A minibinder against a QdtA cupin domain protein

The starting design is an 86-residue minibinder that lays one strand along a strand of its target and rests a helix on the neighbouring hydrophobic surface. The target is a sugar 3,4-ketoisomerase QdtA cupin domain-containing protein from Candidatus Woesebacteria. All structures and binding outcomes here are computed predictions, and none comes from an experiment.

Target sequence: MAKKQKGVKENHRYLIGQVKSVGAPNFIMNPVELYEYLPQGKEFSIKRVYWIADVKGEKKSGQHVHTDEDEIFIVMRGSCNIILDDTGKKRSIPLKQNDIVWVPRLVWHGYEKMSTDCIVLALTNINYDPERKGYIIDYAEFKKIVAQK

Starting design: MVELKAKPTKEEFLALSMLLLLIKSNGEYDSDDDFVKKILKVLNDDDDDDDDDVLYYIYDFDYIENDDGSATIKVKKRAGRRGRRR

A model of the two together, with the target as the first chain:
């Protein structure tokens, strides 16, 4: 996009990018590409991998924020919008196959407008916690946390 | 849940998970490997398919390092449901 402007630049804690031929039909990622995507060559210790698929009904996921978990999302097939909020103001950003999003802790997120064939791969640096510690689903509570920052 | 005797690298864990995604997405893989068969059985579970409140499924692989140098990979299929906080 040749529309970059001098001056004010939105400064967000999440990062949106694109990977090469990771999603359908390939379903393969070069770990070097993941390393190069992350800010400043940040290492990301993968402890859990999941994907959201077989989308039905309302074509959206619940929204939430993690206090202690960072995630990387990749659209492997289809399309969706990701809701992102690190400032108290939500944004809905369209994603297509091979778009990648780094969502660190304290960034509110969820999915909407998911295509029926949508597959979102997620990588996370925390094991699954059945007690859901650090998992906040109340947007008002999230906004209080952001206001204190 | 399945246990691996050798400790895969994080890259190998990612590669396994993505291979299983490919297999699940194409619906065409029969494996002679008992470990892979057990995983595919979990991923293909249809017990919740008739439930009206299911919005999507989550296919989840959790890599847990054990004290003896092995790793446990827990494999789950979970439903995302309307009106649920989970």
């Amino acid at each position: 996009m040749a529309k970059k402007q001098k001056g004010v630049k939105e400064n967000h804690r999440y990062l949106i990018g694109q990977v090469k031929s990771v999603g359908a039909p390939n379903f393969i990622m070069n770990p070097v590409e993941l390393y190069e995507y992350l800010p400043q060559g940040k290492e990301f210790s993968i402890k859990r991998v999941y994907w959201i698929a077989d989308v039905k009904g309302e074509k959206k996921s619940g929204q939430h924020v993690h206090t202690d978990e960072d995630e990387i999302f990749i659209v492997m097939r289809g399309s969706c919008n990701i809701i992102l909020d690190d400032t108290g103001k939500k944004r809905s950003i369209p994603l297509k196959q091979n778009d990648i999003v780094w969502v660190p802790r304290l960034v509110w997120h969820g999915y909407e407008k998911m295509s029926t064939d949508c597959i979102v791969l997620a990588l996370t640096n925390i094991n699954y916690d059945p007690e859901r510690k650090g998992y906040i689903i109340d947007y008002a509570e999230f906004k209080k946390i952001v206001a204190q920052k | 849940m399945v246990e691996l005797k050798a400790k895969p690298t994080k890259e190998e864990f990612l590669a396994l998970s993505m291979l299983l995604l490919l297999i699940k997405s194409n619906g065409e893989y029969d494996s002679d490997d008992d470990f892979v068969k057990k995983i595919l059985k979990v991923l293909n579970d249809d017990d919740d398919d008739d439930d009206d409140d299911v919005l999507y499924y989550i296919y989840d692989f959790d890599y847990i390092e054990n004290d003896d140098g092995s790793a446990t990979i827990k494999v789950k299929k979970r439903a995302g449901r309307r009106g649920r906080r989970r």

The binder's second strand, Leu55 to Tyr63, makes backbone hydrogen bonds with target Lys56, Ala53, Trp51, Val49 and Lys47. From its first helix, Phe13, Leu14, Met18 and Leu21 cover a patch that includes target Phe27, Met29, Val49 and Trp51. Each design below modifies the running best, initially this one.

Changing tyrosine 57 to phenylalanine and arginine 85 to tyrosine is predicted to improve binding. Position 57 keeps its backbone bond to target Ala53, which needs no hydroxyl. Position 85 moves from target Ile137 to Arg132, and binder Val54 gains contact with target Lys56. Removing a positive charge near Arg132 may help, though neither change is tested alone. Both are carried forward.

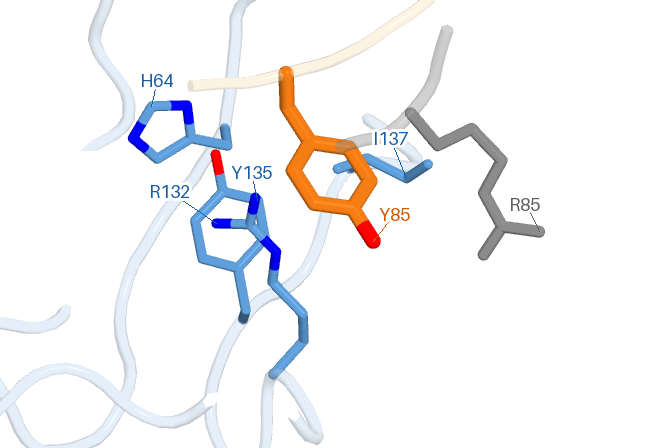
Arginine 85 to tyrosine, with the old side chain in gray overlaid on the new pose, the new one in orange, and target His64, Arg132, Tyr135 and Ile137 in blue. Here and below, any dashes link polar atoms that lie close in one sampled model; the discussion ignores those that don't recur across predictions.

With serine 17 to leucine and leucine 20 to asparagine, predicted binding is greatly reduced. Position 17 still meets target Val49, and position 20 lies more fully against target Trp51, but binder Lys10, Phe13 and Met18 lose contacts. Leucine may be too bulky for the serine's space and displace the helix, or asparagine, a poor helix former, may unsettle it. Neither is kept.

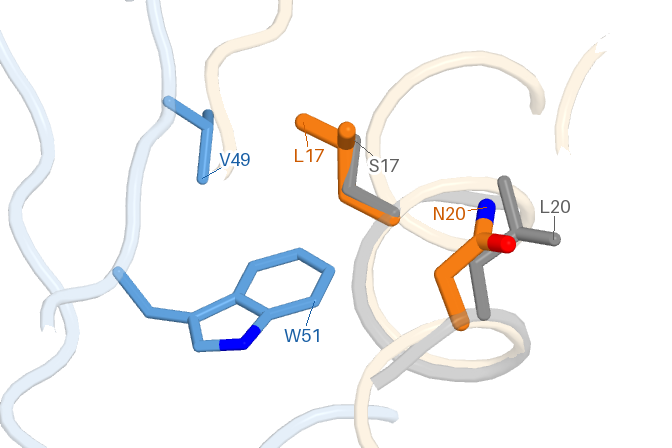
Serine 17 to leucine and leucine 20 to asparagine, beside target Val49 and Trp51.

The design with leucine 14 to tryptophan and tyrosine 59 to lysine ranks far worse and is dropped. In the running best, Leu14 touches target Met29, while Tyr59 lies against target Trp51 and Ala53 and hydrogen bonds to Asp54. The variant cannot be placed reliably, so crowding at position 14 and loss of the ring at 59 are only possible causes.

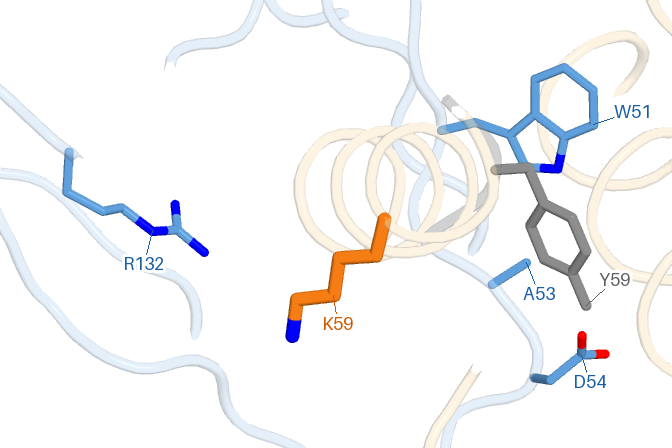
Tyrosine 59 to lysine, overlaid on the earlier pose, with target Trp51, Ala53, Asp54 and Arg132.

Together, leucine 22 to glutamate, phenylalanine 61 to isoleucine and lysine 76 to arginine are expected to help binding. Position 22 stays on target Phe27, and position 61 keeps its backbone bond to target Val49 and its contact with Trp51. Arg76 settles against target Tyr128, which the lysine only grazes, perhaps because its flat charged group suits a ring. Binder Leu43 also reaches target Trp51. The credit cannot be divided, and all three join the running best.

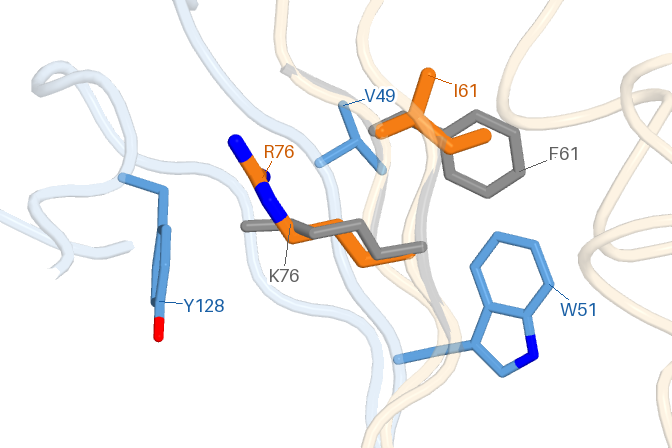
Phenylalanine 61 to isoleucine and lysine 76 to arginine, with target Val49, Trp51 and Tyr128.

Changing phenylalanine 13 to valine, methionine 18 to tyrosine and tyrosine 85 to leucine is predicted to impair binding. The smaller Val13 keeps target Ile46 but loses Arg48 and Val49. Tyr18 gives up target Phe27 and Ile28 while gaining Met76, and position 85 shifts from target Ile137, its partner in the running best, to Arg132. A poorer fit of the helix is a plausible cause, and the changes are discarded.

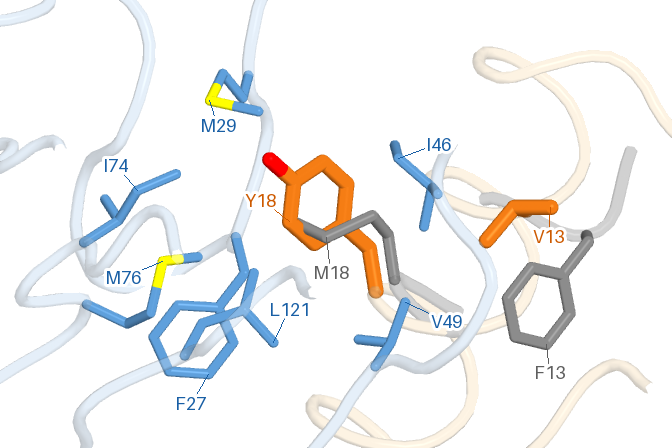
Methionine 18 to tyrosine and phenylalanine 13 to valine, among target Phe27, Met29, Ile46, Val49, Met76 and Leu121.

Aspartate 49 to asparagine with aspartate 60 to proline ranks far worse and is set aside. In the running best, Asp49 bonds through its backbone to target Lys56, and Asp60 forms a salt bridge with target Arg48. No dependable bound arrangement emerges for the variant. Proline is the likelier culprit, since it removes that charge and tends to distort a strand, but it is not tested separately.

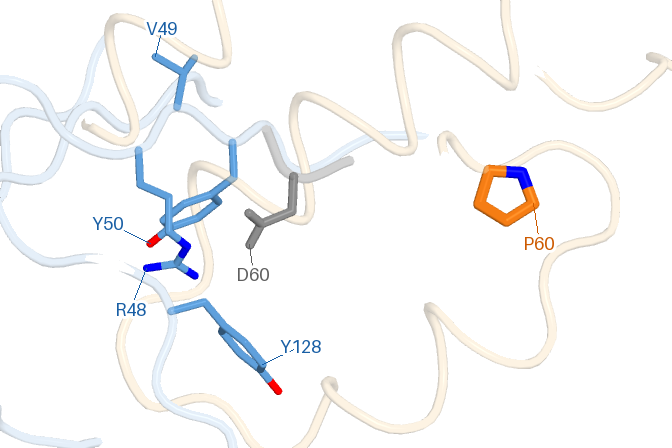
Aspartate 60 to proline, overlaid on the earlier pose, with target Arg48, Val49, Tyr50 and Tyr128.

With proline 8 to methionine and glycine 80 to glutamine, predicted binding is improved. Neither position touches the target consistently, before or after. Elsewhere, the backbone of binder Ser25 gains a hydrogen bond to target Arg77, and binder Tyr56 and Phe57 reach target Met114 and Asp54, respectively. The effect seems indirect, perhaps through the binder's own shape. Both changes are carried forward.

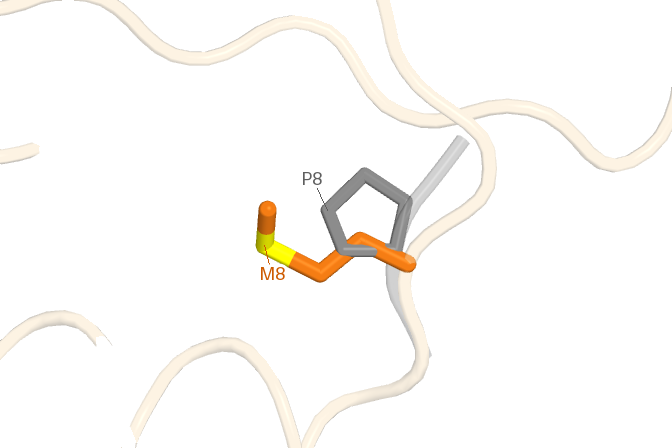
Proline 8 to methionine, with no target residue near enough to be drawn.

Lysine 10 to methionine and tyrosine 56 to tryptophan leave predicted binding essentially unchanged. Met10 replaces a hydrogen bond to target Ser45 with packing against Ser45 and Ile46. Trp56 meets the same target residues as the tyrosine, Ile52, Val55, Ser61 and Met114, so the larger ring finds no new partner. As with any tie, the running best stays.

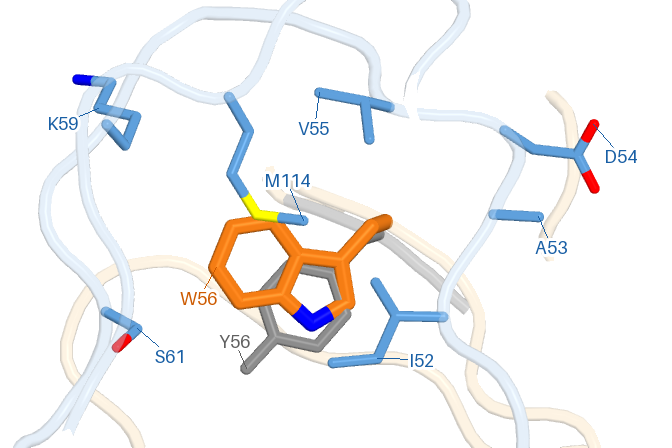
Tyrosine 56 to tryptophan, near target Ile52, Val55, Ser61 and Met114.

The design with methionine 18 to leucine and isoleucine 61 to phenylalanine ranks about the same. Leu18 keeps target Met29 but loses Phe27, Ile28 and Leu121, while Phe61 makes the same contacts as the isoleucine. Methionine's reach thus seems dispensable, which suggests that the earlier setback with Tyr18 reflects its bulk or the changes accompanying it.

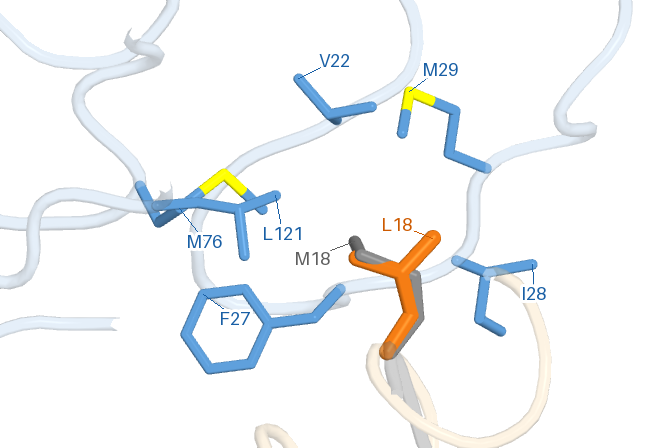
Methionine 18 to leucine, among target Phe27, Ile28, Met29 and Leu121.

Serine 25 to glutamate and isoleucine 61 to leucine are together expected neither to help nor to hurt. Glu25 leaves target Phe27, hydrogen bonds to Trp51 and touches Ile119, while Leu61 loses contact with target Trp51. The new negative charge also lies near target Asp54, which may offset the added bond.

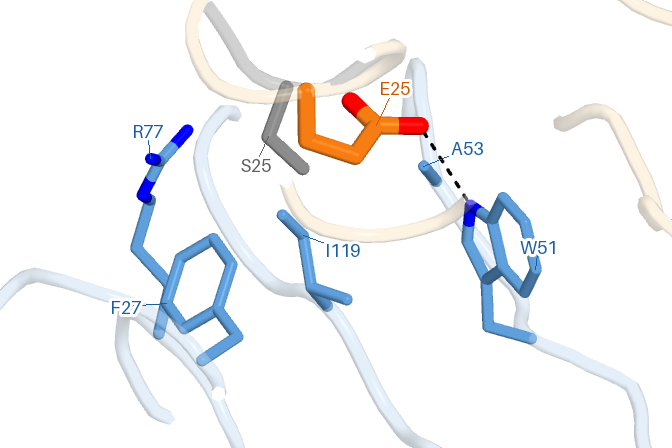
Serine 25 to glutamate, with target Phe27, Trp51, Arg77 and Ile119.

After phenylalanine 57 to glutamine and arginine 86 to methionine, predicted binding is about the same. Gln57 retains the backbone bond to target Ala53 and the contact with Asp54, and Met86 makes a backbone bond to target Arg132. Position 57 appears to work through its backbone, with no need for a ring.

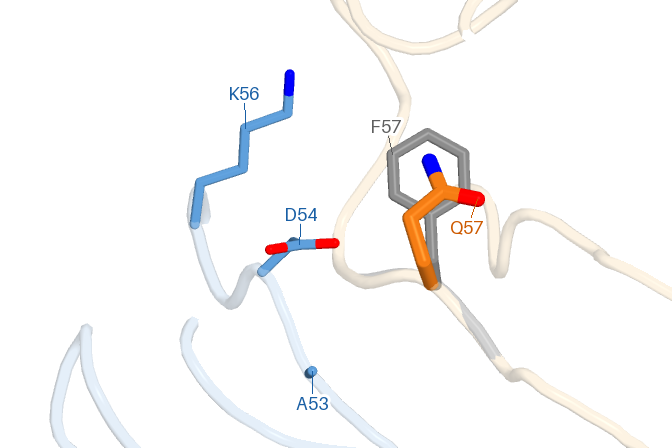
Phenylalanine 57 to glutamine, beside target Ala53, Asp54 and Lys56.

Changing leucine 55 to histidine and arginine 78 to isoleucine makes little difference to predicted binding. His55 adds a hydrogen bond to the backbone of target Glu58. Ile78 stays on target Tyr128 and removes a positive charge near Arg48 and Arg132. Both look favorable, but binder Arg82 loses its salt bridge to target Glu58, so the effects may cancel or simply be small.

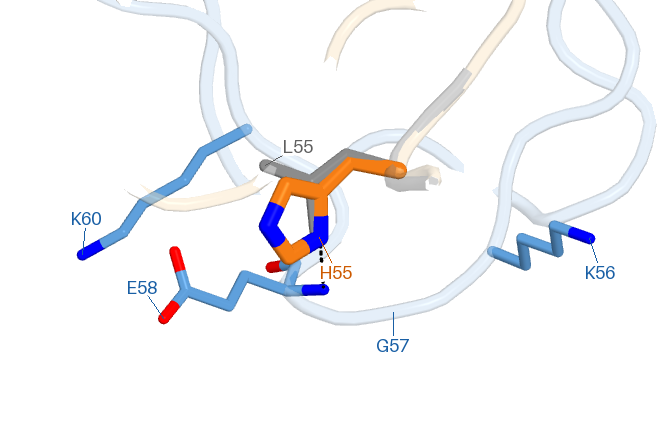
Leucine 55 to histidine, near target Lys56, Gly57, Glu58 and Lys60.

Aspartate 60 to glutamate with isoleucine 61 to alanine ranks roughly level with the running best. Glu60 preserves the salt bridge to target Arg48 and extends to Tyr128. Ala61 no longer reaches target Trp51 but keeps the backbone bond to Val49, suggesting that a large side chain is optional here.

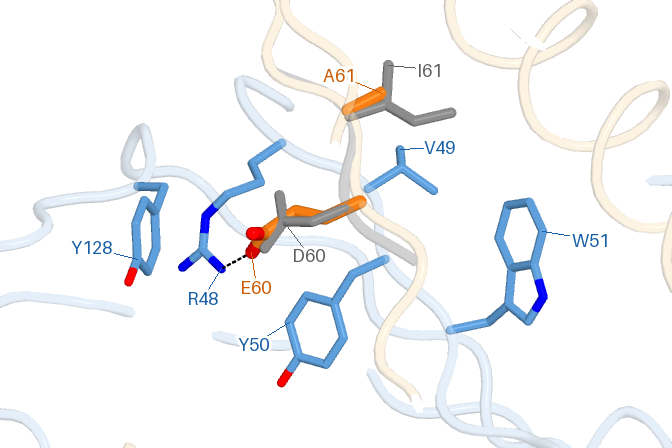
Aspartate 60 to glutamate and isoleucine 61 to alanine, with target Arg48, Val49, Tyr50, Trp51 and Tyr128.

With isoleucine 58 to threonine and arginine 82 to lysine, predicted binding is effectively unchanged. Threonine, branched like isoleucine and similarly suited to strands, still rests on target Tyr50. Lys82 loses the salt bridge and only brushes target Glu58, so that bridge probably contributes little.

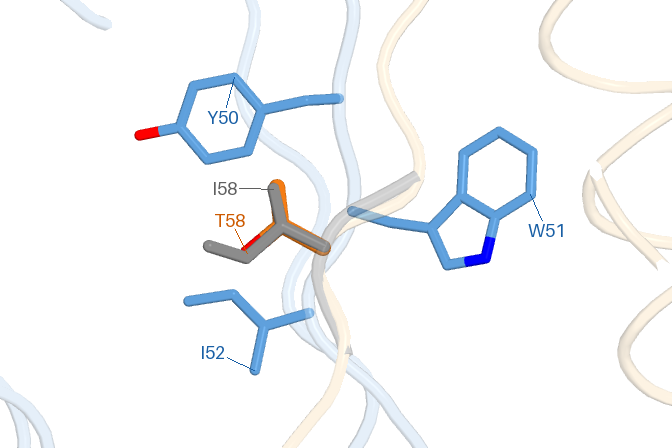
Isoleucine 58 to threonine, beside target Tyr50, Trp51 and Ile52.

Tyrosine 59 to phenylalanine and aspartate 60 to glutamate are predicted to be neutral as a pair. Phe59 gives up the hydrogen bond to target Asp54 but keeps its ring against Trp51 and Ala53, and Glu60 again pairs with target Arg48. The hydroxyl and the exact length of the acid seem unimportant.

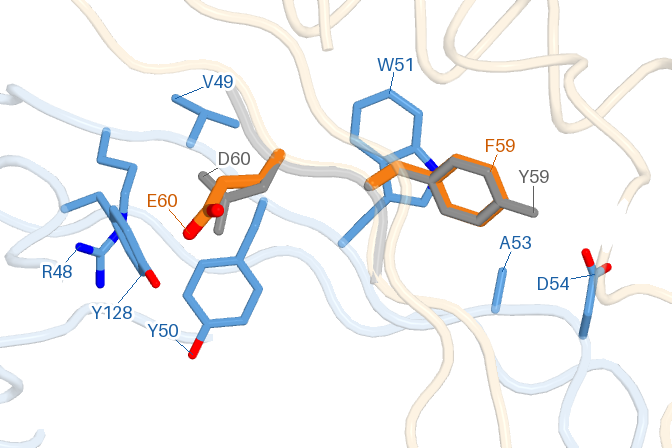
Tyrosine 59 to phenylalanine and aspartate 60 to glutamate, with target Arg48, Tyr50, Trp51, Ala53 and Asp54.

Changing isoleucine 61 to tyrosine and tyrosine 63 to glycine is expected to hurt binding greatly, and neither is kept. The backbone bonds survive, but position 61 moves from target Trp51 to Val49, and Gly63 has no side chain to lay against target Lys47. Binder Lys24 and Arg78 also lose contacts. Since position 61 accepts sizes from alanine to phenylalanine, a strand loosened by glycine is the likelier explanation, although the hydroxyl of Tyr61 could contribute.

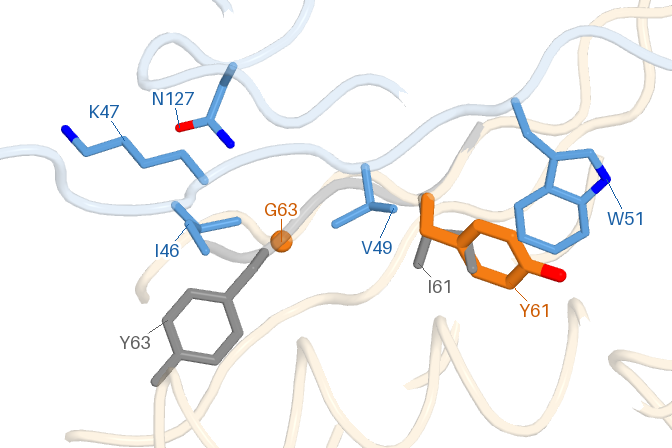
Isoleucine 61 to tyrosine and tyrosine 63 to glycine, with target Lys47, Val49, Trp51 and Asn127.

The design with lysine 10 to leucine and leucine 55 to phenylalanine ranks about the same. Leu10 trades the hydrogen bond to target Ser45 for contact with Ile46. Phe55 keeps its backbone bond to target Lys56 while its side chain shifts from Glu58 to Lys59. Both positions appear tolerant.

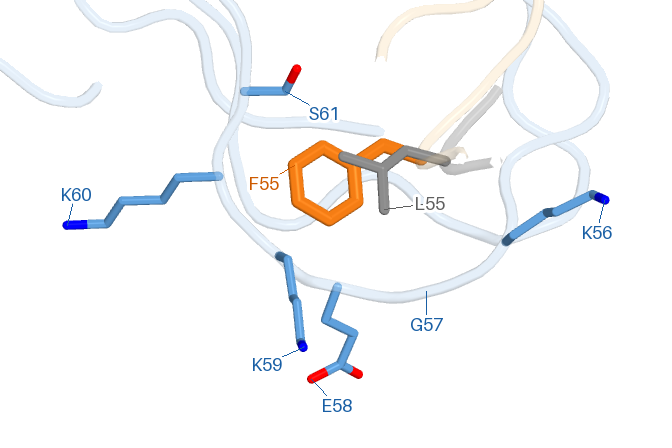
Leucine 55 to phenylalanine, along the target loop from Lys56 to Ser61.

Arginine 76 to lysine and arginine 82 to lysine leave predicted binding much as it is. Lys76 only grazes target Tyr128, binder Arg78 loses that contact, and the salt bridge from position 82 to target Glu58 disappears. These contacts look dispensable, which casts doubt on Arg76 as the source of the earlier gain.

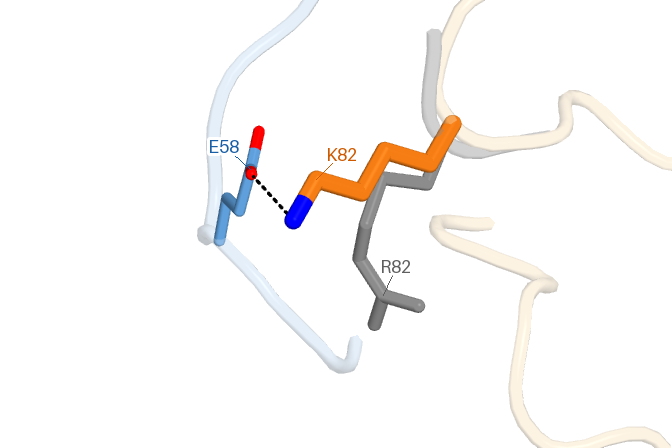
Arginine 82 to lysine, beside target Glu58.

The overall best design carries proline 8 to methionine, leucine 22 to glutamate, tyrosine 57 to phenylalanine, phenylalanine 61 to isoleucine, lysine 76 to arginine, glycine 80 to glutamine and arginine 85 to tyrosine. It ranks far better than the start, and its interface is predicted with confidence.

Final design: MVELKAKMTKEEFLALSMLLLEIKSNGEYDSDDDFVKKILKVLNDDDDDDDDDVLYFIYDIDYIENDDGSATIKVRKRAQRRGRYR

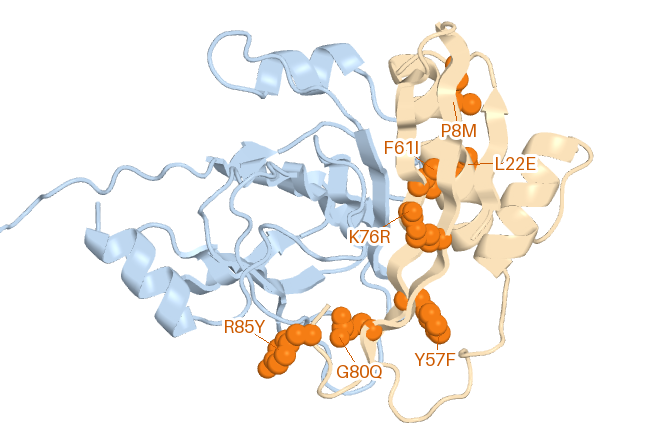
The whole final complex, with the target in pale blue, the binder in pale orange and side chains that differ from the start as orange spheres.

Against this target, the predictions favor a regular binder strand, positions 55 to 63, paired with the target backbone between Lys47 and Lys56. The better-ranked designs keep an aromatic ring at 56 against target Ile52 and Val55, another at 59 against target Trp51, an acid at 60 facing target Arg48, and tyrosine at 63 against target Lys47. Binder positions 55, 57, 58 and 61 accept more variety. On the helix, the predictions favor phenylalanine at 13, a small residue at 17, methionine or leucine at 18, and the original leucines at 14 and 20. Binder Leu21 also covers the target's hydrophobic patch but is never varied.

The changes to avoid, each seen only in combination, are proline or glycine in the pairing strand, lysine at 59, valine at 13, asparagine at 20, and added bulk at 14, 17 or 18. Extra hydrogen bonds and salt bridges around the edge bring little predicted benefit, while positions away from the interface, such as 8 and 80, are worth exploring.